The surface covered by the binder lay on protein-export protein SecB from Paramagnetospirillum magneticum, and took in a stretch of beta sheet and the helices beside it. The binder was a nanobody of 123 residues. Every structure and every effect on binding described here was predicted by computation, not measured.

Target sequence: MTDAQTPSEDLPQLQVNMQYIKDLSFEIPGAPHSFIEMQGKNPEIPIHVDVNVGNVGANAYEVVLHLKIEALLDGKALFILELAYAGVFTLNLPEEQIHPVLLIECPRLLFPFARNIVADMTRDGGLPPLLLQPLDFVELYRARAAEMNAQQGQA

Starting nanobody: QVQLVETGGGLVQPGGSLRLSCTASGFSLGIYSMNWVRQAPGKGLEWLSRIAALDNPTKYADSVKGRFTISRDNAKNTLYLQMNSLQPDDTAVYFCAREKLSLSSSPGEFDSWGQGTQVTVSS

The two are predicted to dock like this:
């Protein structure tokens, strides 16, 4: 593979080989009554985000964007949506750039598709479509890096 | 195919030293956080040391701090554990383990392990 100073001009630095839904679950535990209870109200919608990476070959990685969304109305779950949206990426990059690309750029590329799946699933579920705001993967990456360094300094 | 192979174990007298090696294949070792873990006879797994991806900070369990040093050589794709001042209770099978790459703050999940190498400290 290319070294850090001179990546090959003939190979793409990042290639998207495939994308897919790895896992999806959606439930409305209190239906149909919960639809009546929600009229005129705005639920709280906490969102948990994670990104996991695995090898699937030489310089080929599966990046999984995990979204867990649990909408709450008066402390009760209105709906629960869990999505694992994945892509397989081939990297031709200097070694020091691999982590930021896998943990920032790859999930950034996946997010618009995951966002649309969430909107479609809530709409098809009889709810107003949930349109997720853009996520700042750079900030998430920096926060994780800072937390990992603090944990290592304390051991 | 991801593979980790430990070598360098053996019999050593109390107070002695050993250097364990873990050779990686199928991935670039320098881009993953790597760990050493041991299992003493009849006991559970004990985490020993971690070296962060890209040769950044190291971390040690209190039981080995000051005696063990984790390092790696990215050109040889090899992880090391230098063990000094060995005592009989350091007797164990020693494993290297690759940490899952994720955004979660404490992944703690290992997605690949070596077969282990036996270290016996005995007079």
């Amino acid at each position: 593979m290319t070294d850090a100073q001179t990546p090959s001009e003939d190979l793409p630095q990042l290639q998207v080989n495939m994308q897919y839904i790895k896992d999806l679950s959606f439930e409305i535990p209190g239906a149909p009554h919960s639809f009546i209870e929600m009229q005129g109200k705005n639920p709280e919608i906490p969102i948990h985000v994670d990104v996991n990476v695995g090898n699937v070959g030489a310089n080929a990685y599966e990046v999984v964007l995990h979204l867990k969304i649990e909408a709450l109305l008066d402390g009760k779950a209105l709906f629960i949506l869990e999505l694992a949206y994945a892509g397989v990426f081939t990297l031709n990059l200097p070694e020091e750039q691999i982590h930021p690309v896998l943990l920032i750029e790859c999930p950034r590329l996946l997010f618009p598709f995951a966002r649309n799946i969430v909107a479609d699933m809530t709409r098809d579920g009889g709810l107003p479509p949930l349109l997720l705001q853009p996520l700042d993967f750079v900030e998430l990456y920096r926060a994780r890096a800072a937390e990992m360094n603090a944990q290592q300094g304390q051991a | 195919q991801v593979q980790l192979v430990e070598t360098g174990g053996g019999l050593v007298q109390p107070g002695g030293s050993l250097r364990l090696s873990c050779t990686a294949s199928g991935f670039s070792l320098g881009i993953y956080s790597m760990n050493w873990v041991r299992q003493a006879p009849g006991k559970g797994l004990e985490w020993l040391s971690r070296i962060a991806a890209l040769d950044n900070p190291t971390k040690y369990a209190d039981s080995v701090k000051g005696r063990f040093t984790i390092s790696r050589d990215n050109a040889k794709n090899t992880l090391y554990l230098q063990m000094n001042s060995l005592q009989p209770d350091d007797t164990a099978v020693y494993f290297c383990a690759r940490e899952k790459l994720s955004l979660s703050s404490s992944p703690g999940e290992f997605d690949s392990w070596g077969q282990g190498t036996q270290v016996t400290v005995s007079s």

Residues were numbered sequentially along each chain, not by an antibody scheme. Each round began from the incumbent, the best design up to that point.

Round 1 put histidine in place of Leu101, in the binder's CDR3. The starting design had no reliable pose on SecB, so the leucine's contacts were unknown. Predicted binding was weaker, and the replacement was dropped. The variant could not be placed either, leaving no structural explanation.

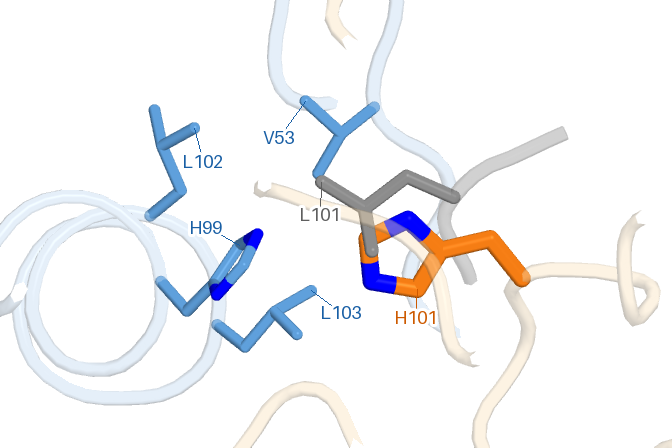
Histidine (orange) in place of binder Leu101 (gray), with target Val53, His99, Leu102 and Leu103 in blue. In every panel, a dashed line is a polar contact in that particular model; the text follows the consensus of the predictions, so the two can differ.

Round 2 tried histidine in place of the binder's Leu103, another CDR3 residue with unknown partners. This was expected to reduce affinity, so the starting design stayed. The pose remained too uncertain to show why.

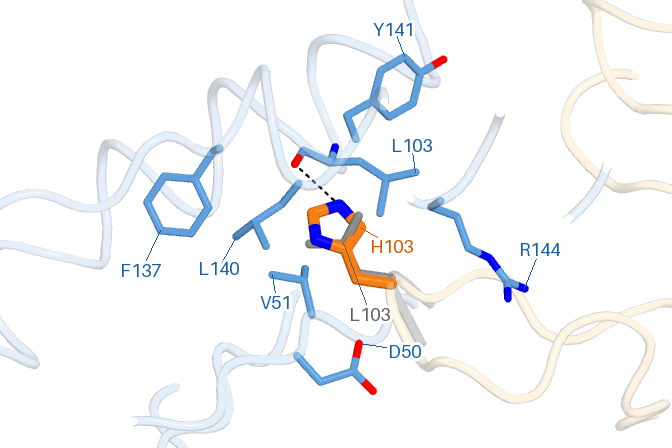
Histidine in place of binder Leu103, with target Asp50, Val51, Leu103 and Leu140.

Round 3 introduced tyrosine in place of Ser102 in CDR3, again with no contacts to consult. The variant came out weaker in predicted binding and was set aside. No dependable pose emerged to explain the loss.

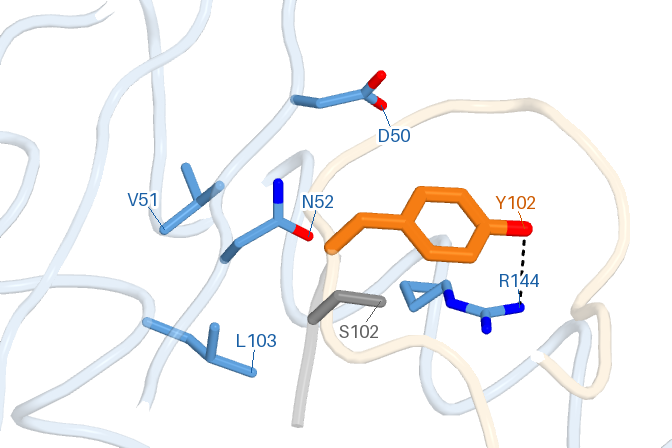
Tyrosine in place of binder Ser102, with target Asp50, Asn52 and Arg144.

Round 4 put glycine in place of Tyr32 in CDR1, whose partners were likewise unknown. Predicted binding was essentially unchanged, and the tyrosine was kept. With neither design convincingly placed, this said little about the ring's role.

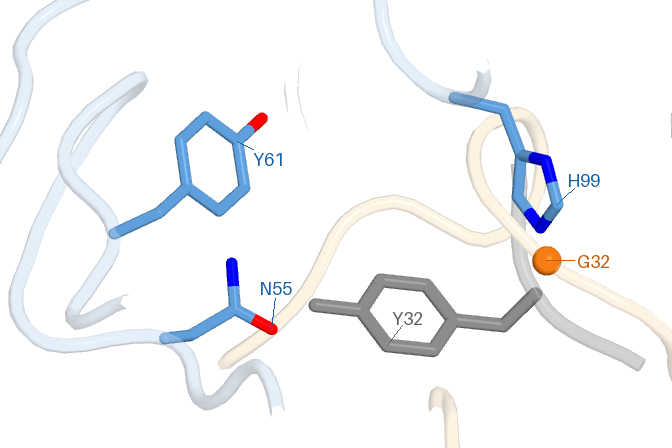
Glycine in place of binder Tyr32, with target Asn55, Tyr61 and His99.

Round 5 tested isoleucine in place of Ser104 in CDR3, which had no assignable contacts. Predicted binding was far stronger, and the variant became the incumbent. In the pose that now emerged, the isoleucine rested against target Asp50 and hydrogen-bonded to it through its own backbone. Beta-branched residues favor an extended chain, so isoleucine may have helped CDR3 line up along the target strand.

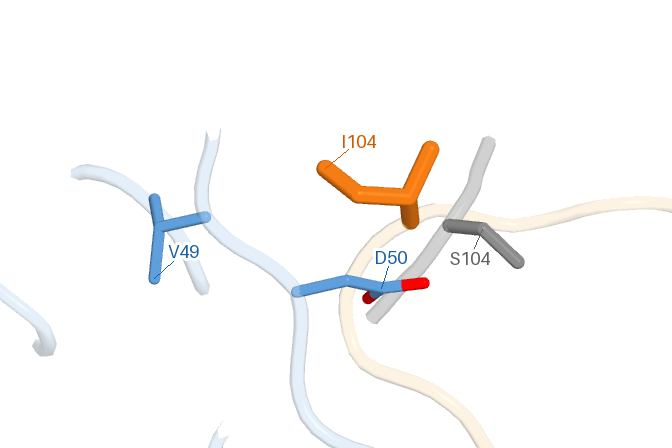
Isoleucine in place of binder Ser104, with target Val49 and Asp50.

Round 6 put leucine in place of Ser105, a CDR3 residue that only grazed target Met148 and Gln151. The replacement was expected to enhance affinity and was carried forward. Leucine lay against Arg144, Glu147 and Met148 on a target helix. It probably covered the methionine and the carbon stems of the charged residues better than serine could.

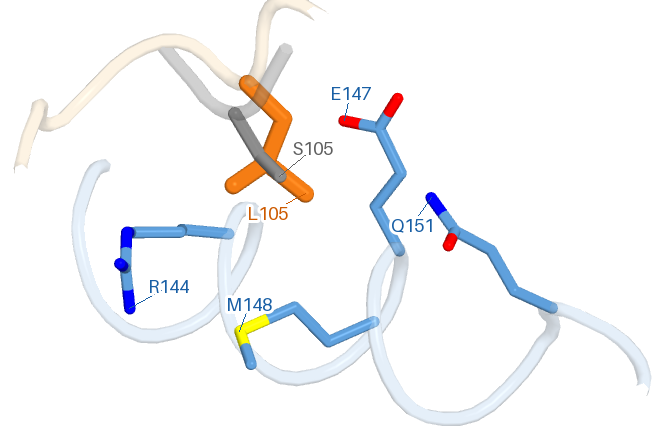
Leucine in place of binder Ser105, with target Arg144, Glu147, Met148 and Gln151.

Round 7 tried aspartate in place of Glu99 in CDR3, which had no lasting contact with SecB. Predicted binding stayed about level, and the incumbent was retained. Aspartate also found no partner, consistent with a conservative change outside the interface.

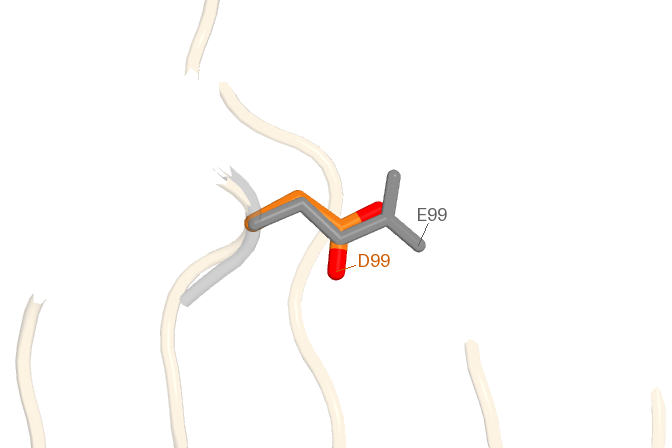
Aspartate in place of binder Glu99, with no target residue near enough to draw.

Round 8 combined serine in place of Lys100 with proline in place of Leu105, both in CDR3. The lysine had brushed target Asn52, and the leucine had covered target Arg144, Glu147 and Met148. Predicted binding was much weaker, and neither replacement was kept. Serine made no persistent contact, proline kept the leucine's partners, and binder Ser28 lost its hydrogen bond to target Glu95. Proline may have strained the loop, but its effect could not be separated from the loss of lysine.

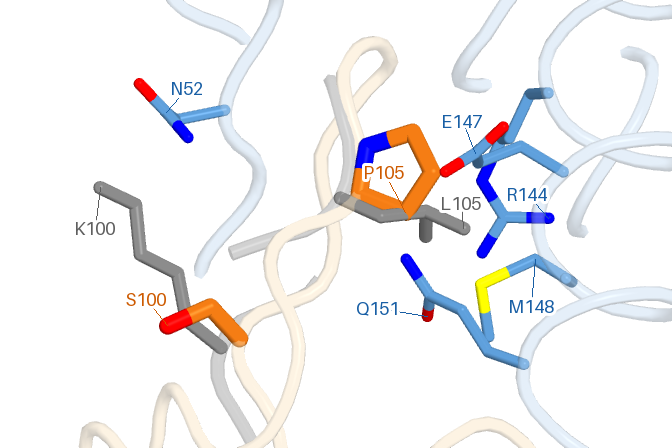
Serine in place of binder Lys100 and proline in place of Leu105, with target Asn52, Arg144, Glu147 and Met148.

Round 9 paired methionine in place of Gly30 in CDR1 with valine in place of Leu101 in CDR3. The glycine had lightly touched target Glu95. The leucine had lain against target Val53 and His99, with a hydrogen bond between its backbone and that of Val53. The pair was expected to reduce affinity sharply and was discarded. No reliable pose remained, so crowding by methionine and the shorter reach of valine were both only possibilities.

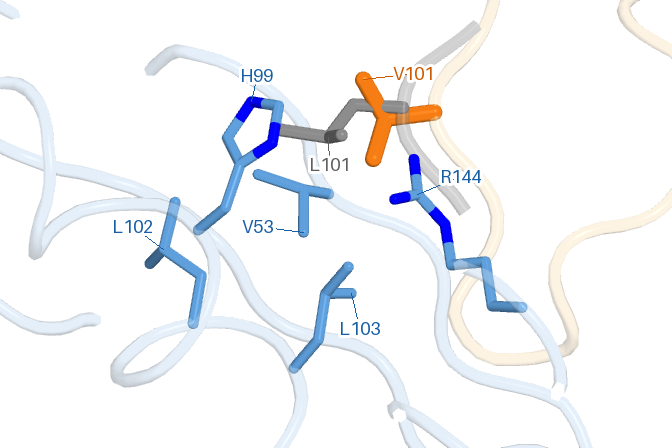
Valine in place of binder Leu101, laid onto the earlier pose, with target Val53, His99 and Leu102.

Round 10 put asparagine in place of Leu54, a CDR2 residue resting on target Glu95 and His99. Predicted binding weakened, and leucine stayed. Asparagine made no lasting contact, which suggested that a short polar group could not substitute for nonpolar packing on this helix.

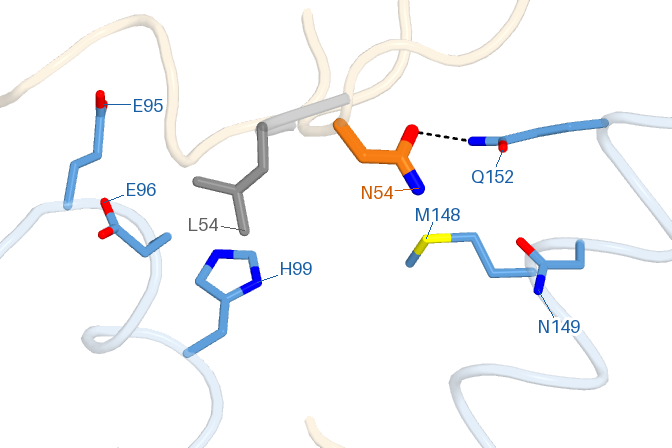
Asparagine in place of binder Leu54, with target Glu95, Glu96 and His99.

Round 11 tested histidine in place of Arg50 in CDR2 together with asparagine in place of Lys100 in CDR3. The arginine had no regular target partner, and the lysine only skimmed target Asn52. Predicted binding was far weaker, so the incumbent stood. The variant could not be placed with confidence, a loss that the sparse original contacts did not explain.

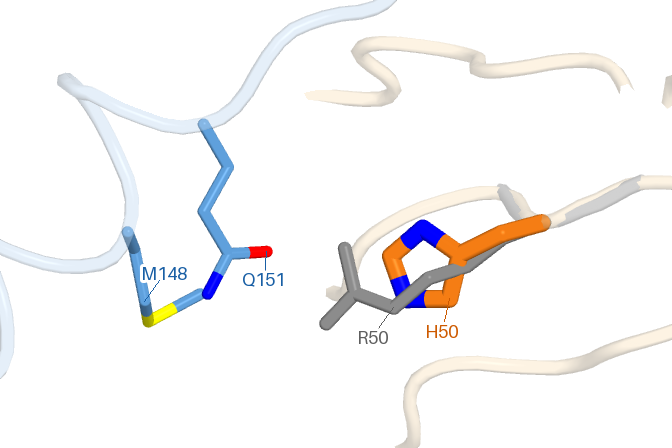
Histidine in place of binder Arg50, laid onto the earlier pose, with target Met148 and Gln151.

Round 12 gave the binder glutamine in place of Tyr32 and histidine in place of Leu103. The tyrosine had hydrogen-bonded to target Asn55. The leucine had sat among target Val51, Leu103 and Leu140, its backbone hydrogen-bonded to target Asp50 and Val51. A large drop in affinity was predicted, and both replacements were dropped. The pose became uncertain. Polar histidine plausibly suited the hydrophobic patch poorly, in keeping with round 2, though glutamine may have contributed.

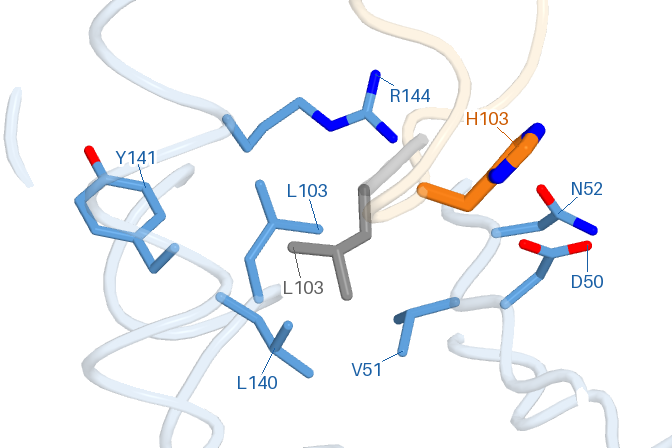
Histidine in place of binder Leu103, with target Val51, Leu103, Leu140 and Tyr141.

Round 13 put lysine in place of Ile31 in CDR1. The isoleucine had nestled against target Tyr61, Glu95 and Ile98, with its backbone hydrogen-bonded to target His99. Predicted binding was weaker, and isoleucine was retained. Lysine touched only Glu95. Binder Tyr32 and Leu101 gained packing against target His99 and Leu103 respectively, but Tyr32 lost its bond to target Asn55 and binder Leu54 lost its helix contacts. A charge opposite to the glutamate's apparently did not repay the lost hydrophobic fit.

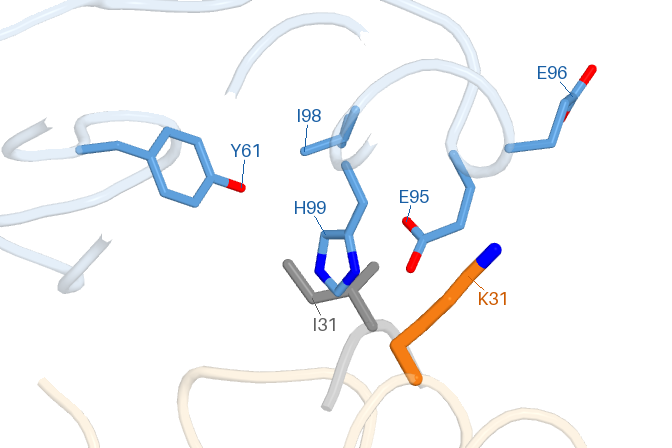
Lysine in place of binder Ile31, with target Tyr61, Glu95, Ile98 and His99.

Round 14 tried tyrosine in place of the binder's Leu103, which had bonded to the target strand and contacted target Val51, Leu103 and Leu140. This was expected to reduce affinity greatly and was not adopted. No trustworthy pose was found. As with histidine, a rigid ring bearing a polar group probably fitted the patch less well than leucine.

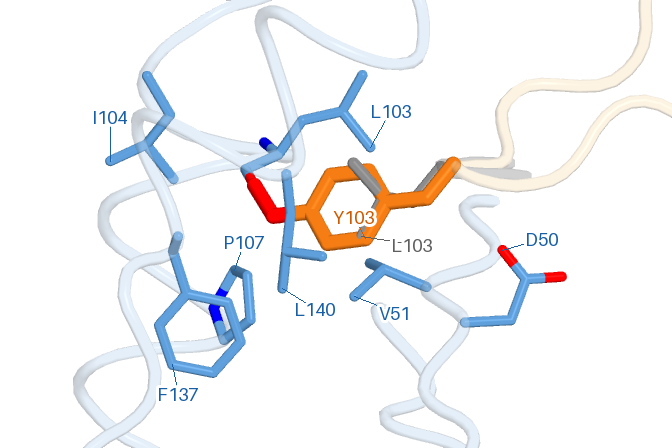
Tyrosine in place of binder Leu103, with target Val51, Leu103, Phe137 and Leu140.

Round 15 introduced tryptophan in place of the binder's Ile104, which had packed against and hydrogen-bonded to target Asp50. Predicted binding fell steeply, and isoleucine stayed. As with serine at this position, there was no reliable pose. The benefit of isoleucine therefore seemed to come from its compact, branched shape more than from hydrophobic bulk.

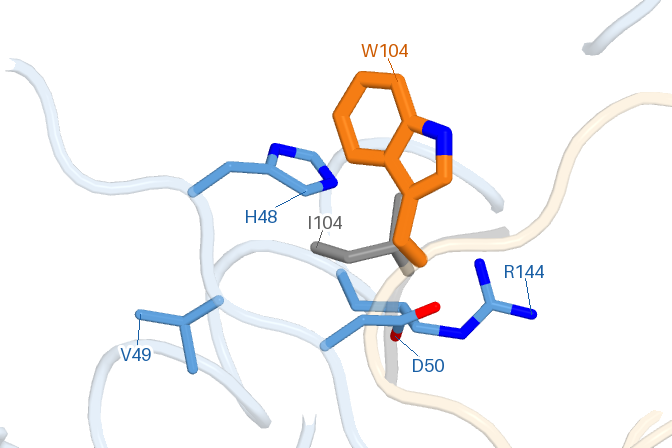
Tryptophan in place of binder Ile104, with target His48, Val49, Asp50 and Arg144.

Round 16 gave the binder asparagine in place of Leu54 and serine in place of Leu105. The former leucine had touched target Glu95 and His99, the latter target Arg144, Glu147 and Met148. Predicted binding was weaker, so both leucines were kept. Asparagine again had no steady partner, and serine reached only Met148. Lost nonpolar packing was the likely cause, in line with rounds 6 and 10.

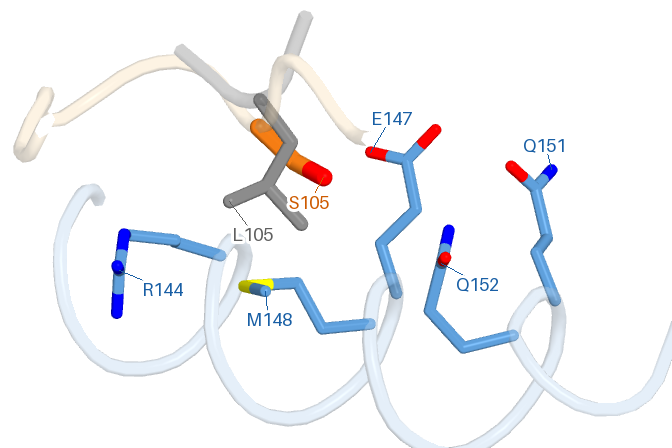
Serine in place of binder Leu105, with target Arg144, Glu147 and Met148.

Round 17 put glycine in place of Arg98, a CDR3 residue hydrogen-bonded to target Asn55. The replacement was expected to reduce affinity and was rejected. Glycine made no sustained contact. The missing bond, a looser loop base or both could have accounted for the result.

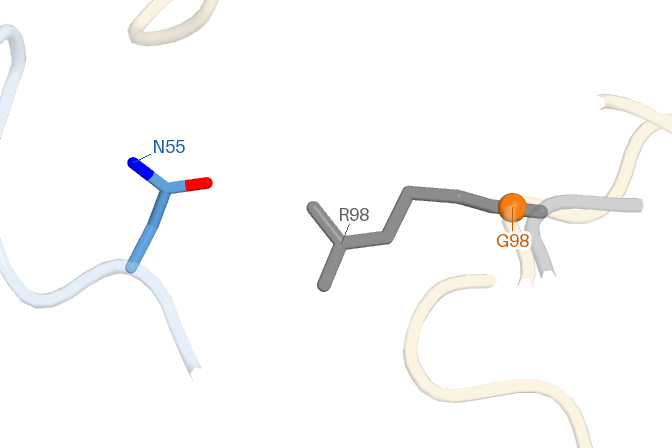
Glycine in place of binder Arg98, with target Asn55.

Round 18 combined asparagine in place of Ser33 in CDR1 with leucine in place of Ala52 in CDR2. Neither original residue had consistently touched SecB. Predicted binding was stronger, and the variant became the incumbent. Both new side chains met target Met148, and leucine also reached target Gln152. Binder Arg50 and the backbone of binder Pro57 gained hydrogen bonds to that glutamine, while binder Leu54 traded target His99 for Glu96. The larger residues probably closed a gap beside the helix, though neither could be credited alone.

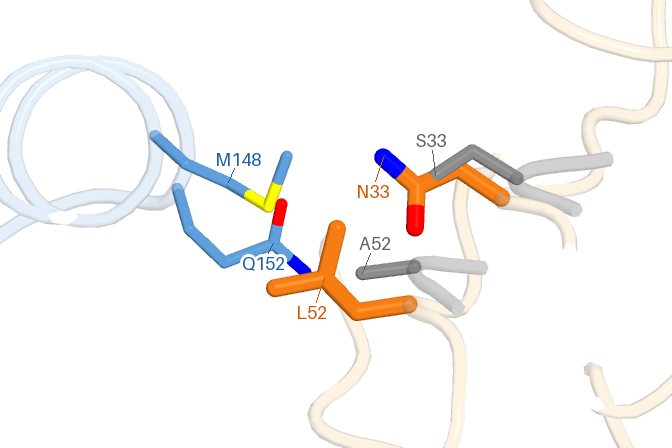
Asparagine in place of binder Ser33 and leucine in place of Ala52, with target Met148 and Gln152.

That design was the best overall, differing from the start by Asn33, Leu52, Ile104 and Leu105. Its predicted binding was far stronger than the starting nanobody's, and its interface was modelled with confidence.

Final nanobody: QVQLVETGGGLVQPGGSLRLSCTASGFSLGIYNMNWVRQAPGKGLEWLSRILALDNPTKYADSVKGRFTISRDNAKNTLYLQMNSLQPDDTAVYFCAREKLSLILSPGEFDSWGQGTQVTVSS

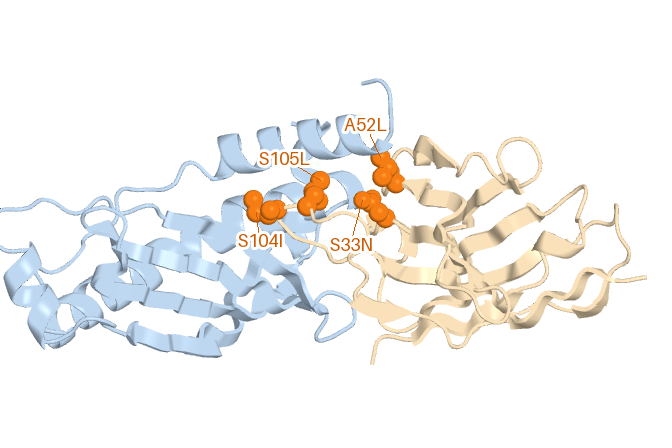
The final complex, with SecB in pale blue, the nanobody in pale orange and the side chains that differ from the start as orange spheres.

Above all, the predictions favored a CDR3 running alongside the target strand from Asp50 to Val53, held by backbone hydrogen bonds from binder Leu101, Leu103 and Ile104. The preferred side chains were aliphatic: leucine at 101 against target Val53 and His99, leucine at 103 against target Val51 and Leu140, branched isoleucine at 104, and leucine at 105 across target Arg144, Glu147 and Met148.

Around that core, they favored nonpolar binder Ile31 and Leu54 beside target Glu95, despite its charge, and binder Asn33 with Leu52 over target Met148 and Gln152. Polar binder residues completed the modelled interface, with Tyr32 and Arg98 bonding to target Asn55, Ser28 to target Glu95, Lys100 to target Asn52, and Arg50 to target Gln151 and Gln152.

On the binder, the predictions disfavored the aromatic rings tried at positions 101 to 104, lysine at 31, small polar residues at 54 and 105, and glycine at 98. Proline at 105, valine at 101 and replacements of Gly30, Arg50 or Lys100 also warranted caution, although each was tested only as part of a pair.